# Side-chain swaps in a minibinder against SoxS

SoxS is a transcriptional regulator of the superoxide response in Enterobacterales. The site considered here is mostly helical, with an acidic stretch near the N-terminus and a partly nonpolar surface further along the chain.

Target sequence: MSHQQIVQTLIEWIDEHIDQPLNIDVVARKSGYSKWYLQRMFRQVMHQTLGDYIRQRRLSMAAVELRTTQRPIFDIAMDLGYVSQQTFSRVFRREFDRTPSDYRHQISA

Starting 76-residue minibinder: QQQEELNREVREYVRTFRRFIREYSREGIDVTRRKAIYAFFRVYYRFKRRHPGGSPDEFFNTEELRRLIEELRRQQ

Modelled complex:
Amino acid sequence: MSHQQIVQTLIEWIDEHIDQPLNIDVVARKSGYSKWYLQRMFRQVMHQTLGDYIRQRRLSMAAVELRTTQRPIFDIAMDLGYVSQQTFSRVFRREFDRTPSDYRHQISA
Amino acid sequence: QQQEELNREVREYVRTFRRFIREYSREGIDVTRRKAIYAFFRVYYRFKRRHPGGSPDEFFNTEELRRLIEELRRQQ
């Protein structure tokens, strides 16, 4: 399989397990590739690290949940694998320039 | 900029998920529960990866969505 095909398969698996503990070690074990080789393939195909992909996907899903559901922010953060709501809020604000609470209640530009 | 593009993508997903809620809430499926939300995202993200120019109308006519709905009914 080409690097593009391998990474595409990994992305599908990651998306299926996005609400579970995920990091480079877990994906390496699932795929059978070394961590170094995985990151190399991911950078080549996706132009970002595997960790960055997971973080961005989780933040995107969180943003949609904030706008479409009434689920408590604590529950959203925990279900997406963050160790605390504080950590989630800091990472979310860095990406979206708003806290999760502000994002939920703002009219989108 | 990258943030602006991300925000635009999220808005599209918000609209599409809200449509999913509207169309399938009447079928006795709790589409706002965690499992339904994440299952929707998995199927929709897969659709967009495989069909970058795909429209929401096309998505709502896919076999993948039909299978998702059947699975969600079975889980309730």

All structures and outcomes here come from a structural model, so they are plausible predictions that no measurement has checked. Every swap is made in the binder, and each mutant is built from, and compared with, the best design so far.

## 1. L6Y, R11T, Y38H and Y45K

This mutant ranks far worse than the start and is dropped. In helix 2, His38 keeps the tyrosine's hydrogen bond to target Glu65 but no longer reaches Asp79 or Leu80. Lys45 pairs with target Asp15, yet puts positive charge beside Arg57. Either cost may outweigh Tyr6's new hydrogen bonds to target Gln56 and Ser60.

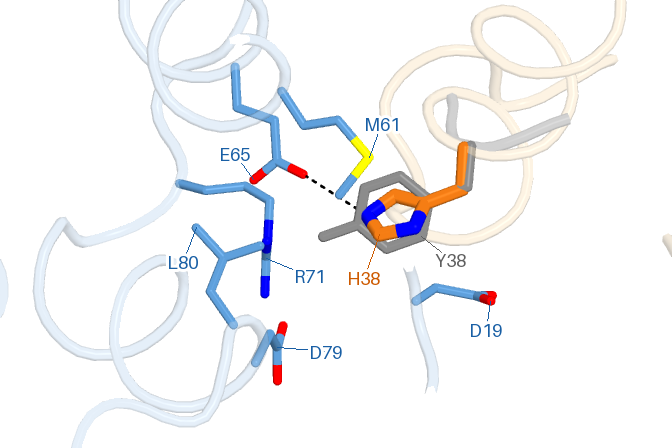
Y38H near target Asp19, Met61, Glu65, Asp79 and Leu80, with the old side chain gray, the new one orange and target residues blue. Each close-up shows one of several predicted models, with close polar atoms joined by dashes; the text counts only contacts that most of the models share.

## 2. Q3Y, R11K, I37M and R49H

These swaps are expected to reduce affinity, so the starting design stays. His49 trades arginine's salt bridge with target Asp15 for hydrogen bonds to Gln8 and Asp15. Losing that charge pairing may cost more than Tyr3 gains by resting against target Glu95 and Asp97.

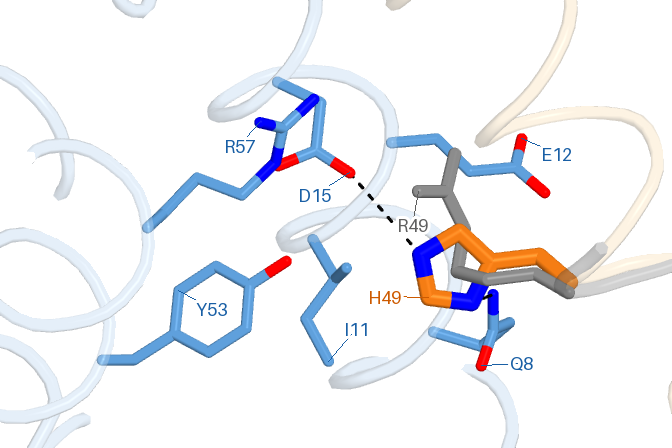
R49H with target Gln8, Ile11, Glu12 and Asp15.

## 3. R34Y, F41L and R50I

The combination is predicted to be severely damaging and is discarded. The model cannot place it reliably. Arg34 had formed salt bridges with target Asp19 and Asp79, and Arg50 with Glu12, while Phe41 covered Met61 and Val64. Removing positive charges that face acidic residues is a plausible cause.

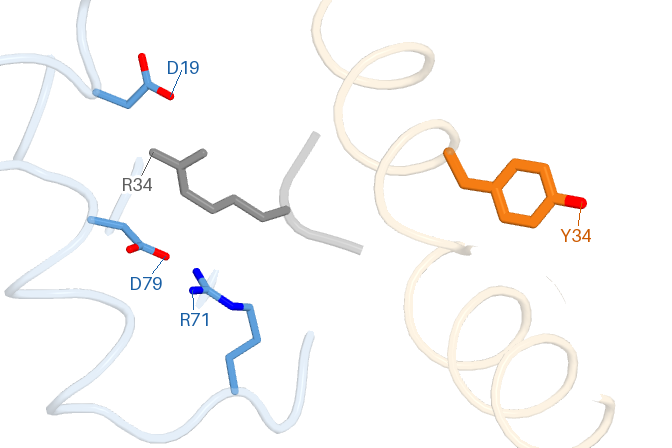
R34Y laid onto the earlier pose, near target Asp19, Arg71 and Asp79.

## 4. Y13L

This mutant ranks better and becomes the best design so far. Leucine in helix 1 touches target Val64, just as tyrosine did. The smaller side chain may let the helices settle more closely, since binder Phe17 now also meets Val64 and Phe41 reaches target Glu65.

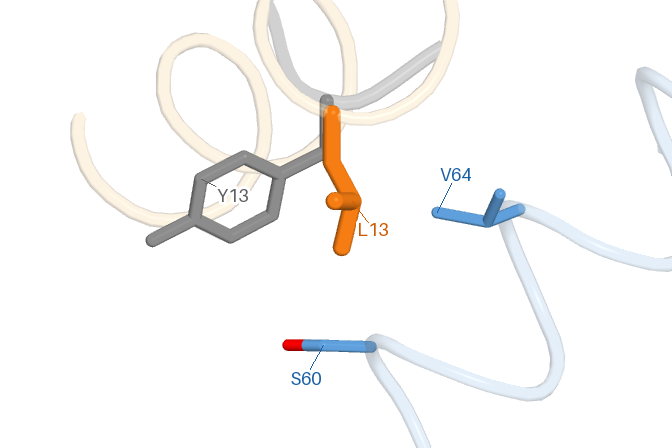
Y13L beside target Ser60 and Val64.

## 5. R42K and Y45W

The pair is expected to enhance affinity, and both swaps are kept. Tryptophan's larger ring retains tyrosine's contacts with target Arg57 and Met61 and extends to Asp15 and Ile18. Lys42 stays against target Glu16, hydrogen bonds to its backbone and pairs with Asp19, which binder Arg34 releases. Either swap could supply the gain.

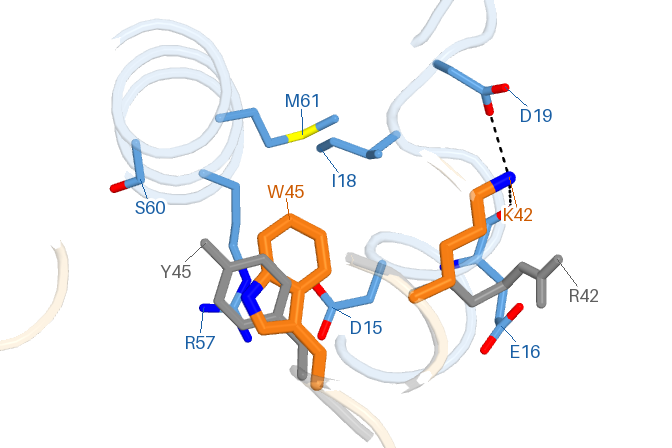
Y45W and R42K among target Asp15, Glu16, Ile18, Asp19, Arg57 and Met61.

## 6. V10G, L13I, F17W and R34E

This set ranks far worse and is rejected. Gly10 gives up valine's packing against target Ser60, Ala63 and Phe96, and glycine also tends to destabilize helices. Glu34 replaces a salt bridge to target Asp79 with a like-charge encounter. These changes probably outweigh Trp17's added hydrogen bond to target Thr68, while Ile13 simply keeps the Val64 contact.

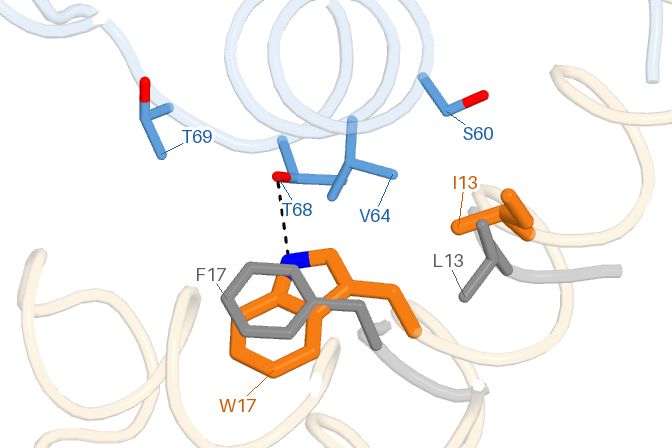
F17W and L13I near target Ser60, Val64 and Thr68.

## 7. Q1P, Q2S, L6F and A36S

Together these are predicted to be advantageous, and all are carried forward. Phe6 keeps leucine's contacts with target Glu95 and Phe96 and adds Gln56. Pro1 only grazes the target, and Ser2 and Ser36 have no lasting contact. The aromatic ring is therefore the likeliest contributor, although it is not tested alone.

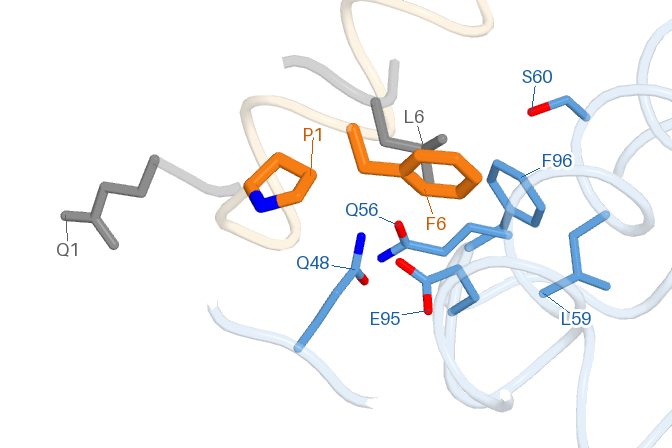
L6F and Q1P with target Gln48, Gln56, Glu95 and Phe96.

## 8. P1K, V14E and T32H

A large loss of affinity is expected, and the mutant is set aside. Val14 sat against target Val64 and Arg67, whereas Glu14 holds neither. The binder shifts, pulling its Phe6 away from target Gln56 and Glu95. A charge probably suits this partly nonpolar spot poorly; positions 1 and 32 had only glancing contacts to lose.

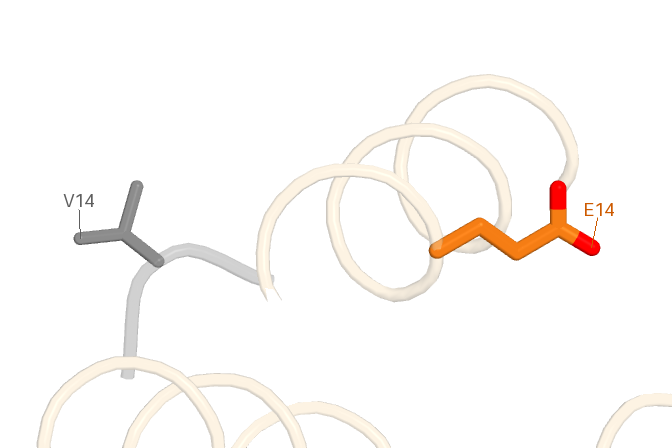
V14E with the old binder laid onto the new pose, and no target residue close enough to draw.

## 9. N61S

This swap is predicted to be tolerated, ranking about the same, and is not adopted. Binder position 61 lies in helix 3, where neither asparagine nor serine engages the target.

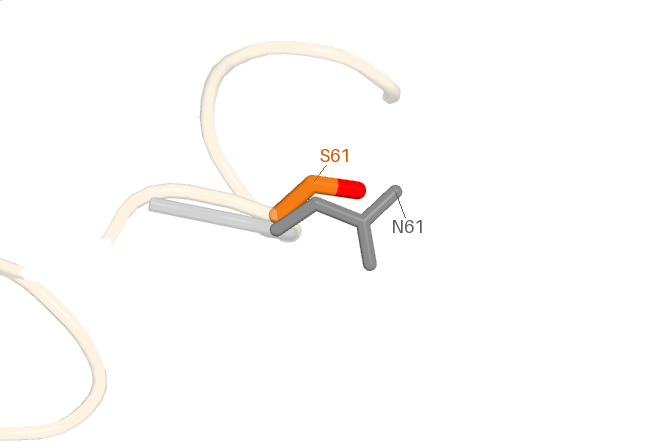
N61S, with no target residue near enough to show.

## 10. V14I, R18N and F41L

The mutant ranks better and takes over as the best design so far. Ile14 keeps valine's contacts with target Val64 and Arg67 and also reaches Ala63 and Tyr103. Asn18 removes a positive charge from beside target Arg67. Leu41 retains target Met61 but lets go of Val64. Fuller packing and reduced repulsion could both contribute.

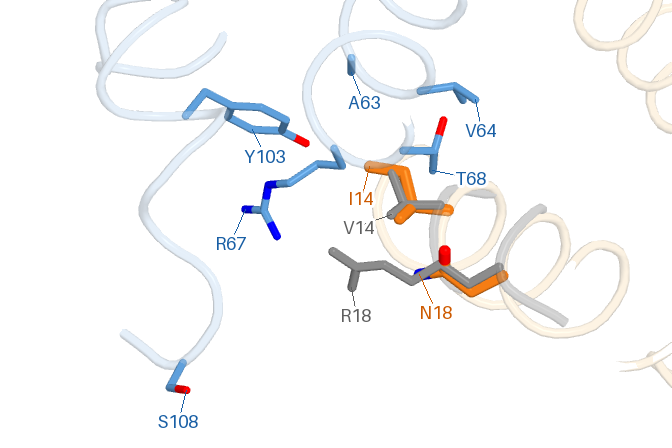
V14I and R18N near target Ala63, Val64, Arg67, Thr68 and Tyr103.

## 11. R33Y and L41F

These swaps rank worse and are not kept. Phe41 regains target Val64, while loop position 33 stays off the interface with either side chain. However, binder Gln3 loses its hydrogen bond to target Asp97, and binder Asn7 loses Glu95 and Phe96. The local contacts do not explain the decline, though these distant losses might.

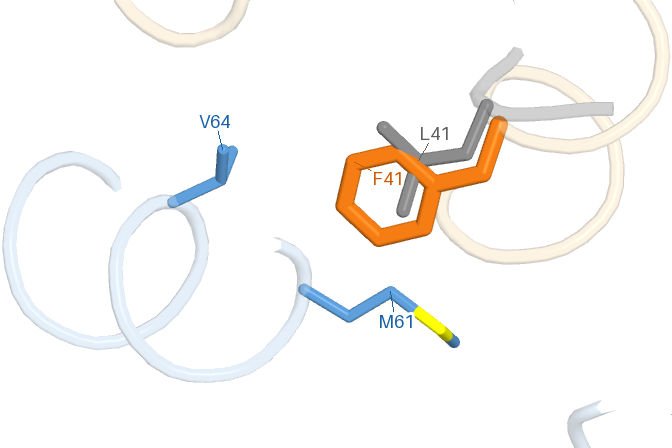
L41F beside target Met61 and Val64.

## 12. F6E and T32S

The prediction is strongly damaging, so neither swap is retained. Glu6 still touches target Gln56, but loses the ring's contact with Phe96 and brings negative charge close to Glu95. This seems a likelier cause than Ser32, at a loop position that only brushes the target.

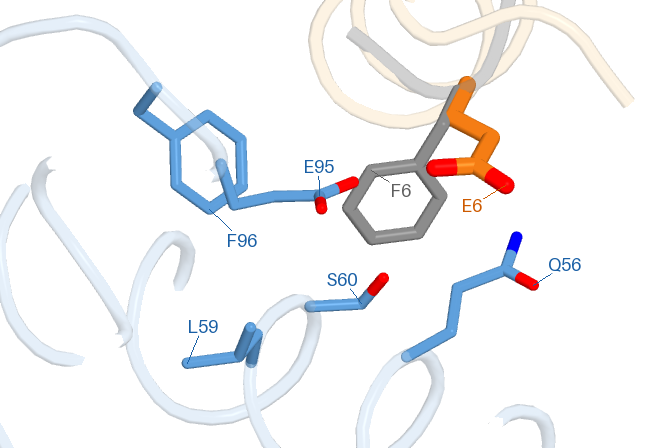
F6E near target Gln56, Glu95 and Phe96.

## 13. N7L and R11E

The ranking is essentially unchanged, and the best design so far stands. Leu7 stays against target Phe96 but lacks asparagine's hydrogen bond to the Glu95 backbone. Unlike arginine, Glu11 forms a salt bridge with target Arg67 and a hydrogen bond to Tyr103. The gain and loss may cancel, or both may matter little.

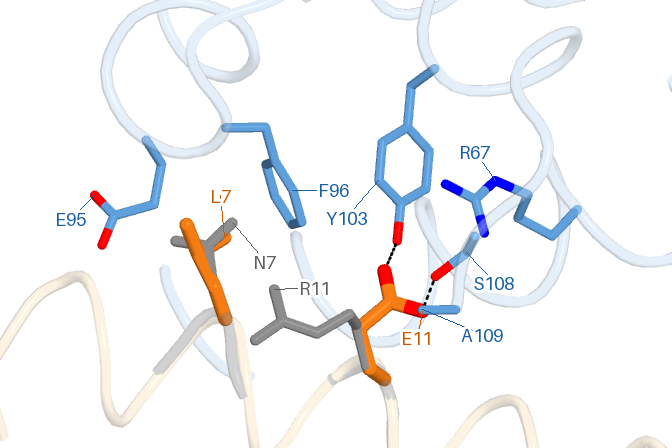
N7L and R11E with target Arg67, Glu95, Phe96 and Tyr103.

## 14. N7L, R34N, K42E and R49Q

This mutant ranks far worse and is abandoned. No dependable binding arrangement emerges. Arg34, Lys42 and Arg49 had paired with target Asp79, Asp19 and Asp15, respectively. Neutralizing or reversing their charges probably matters more than N7L, which was tolerated alongside R11E.

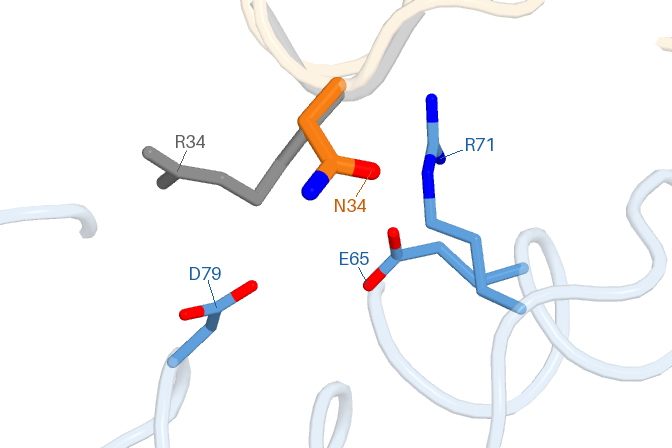
R34N laid onto the earlier pose, near target Glu65, Arg71 and Asp79.

## 15. Y38H

On its own, this swap is expected to reduce affinity sharply, so tyrosine stays. Tyr38 lies against target Asp19 and Met61, while the histidine mutant has no trustworthy placement. The smaller, more polar ring may cover this surface poorly, which could also have contributed to the first mutant's result.

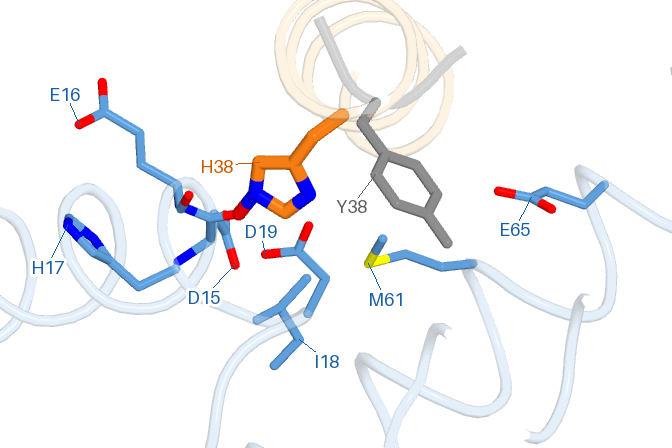
Y38H near target Asp19, Met61 and Glu65.

## 16. N7H and W45D

The pair is predicted to be highly damaging and is left behind. Its position on the target is uncertain. Trp45 had spanned target Asp15, Arg57 and Met61, and aspartate would remove that broad surface while adding negative charge near Asp15. Losing Asn7's hydrogen bond to the target Glu95 backbone may also contribute.

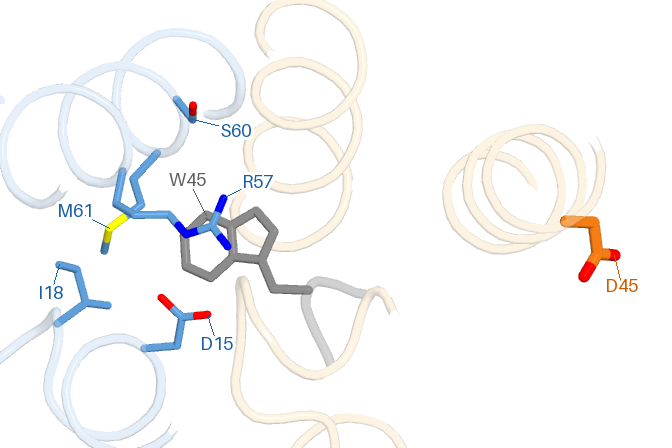
W45D laid onto the earlier pose, among target Asp15, Ile18, Arg57 and Met61.

## What SoxS wants from a binder

Mutant 10 is the best overall, ranking far better than the start with a confidently predicted interface. It carries Q1P, Q2S, L6F, Y13L, V14I, R18N, A36S, F41L, R42K and Y45W.

Final sequence: PSQEEFNREVRELIRTFNRFIREYSREGIDVTRRKSIYAFLKVYWRFKRRHPGGSPDEFFNTEELRRLIEELRRQQ

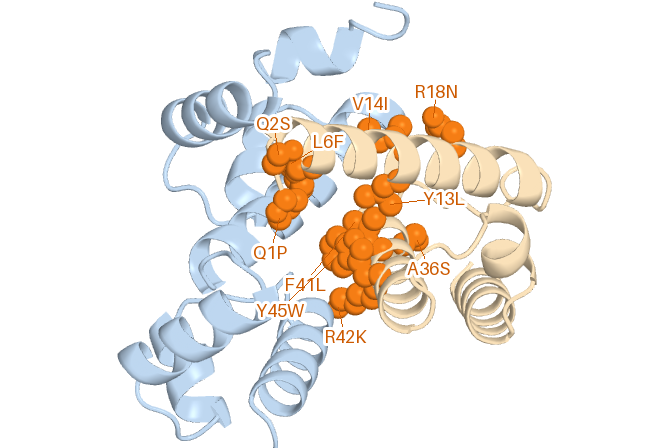
The final complex, with the target pale blue, the binder pale orange and side chains that differ from the start as orange spheres.

On binder helix 1, the predictions favor a nonpolar face: an aromatic Phe6 and a compact Val10 against target Phe96, then Leu13, Ile14 and Phe17 around target Val64. Binder Gln3 and Asn7 add hydrogen bonds at target Glu95, although position 7 appears to allow some variation.

On helix 2, they favor Tyr38, Leu41 and Trp45 over target Met61, flanked by positive side chains. Binder Arg34, Lys42, Arg46 and Arg49 meet target Asp79, Asp19, Glu16 and Asp15, respectively.

The predictions argue against histidine at binder position 38, the only damaging swap tested alone. Evidence from combined swaps also suggests avoiding acidic residues at 6, 14 and 45, glycine at 10, and the removal or reversal of helix 2's positive charges.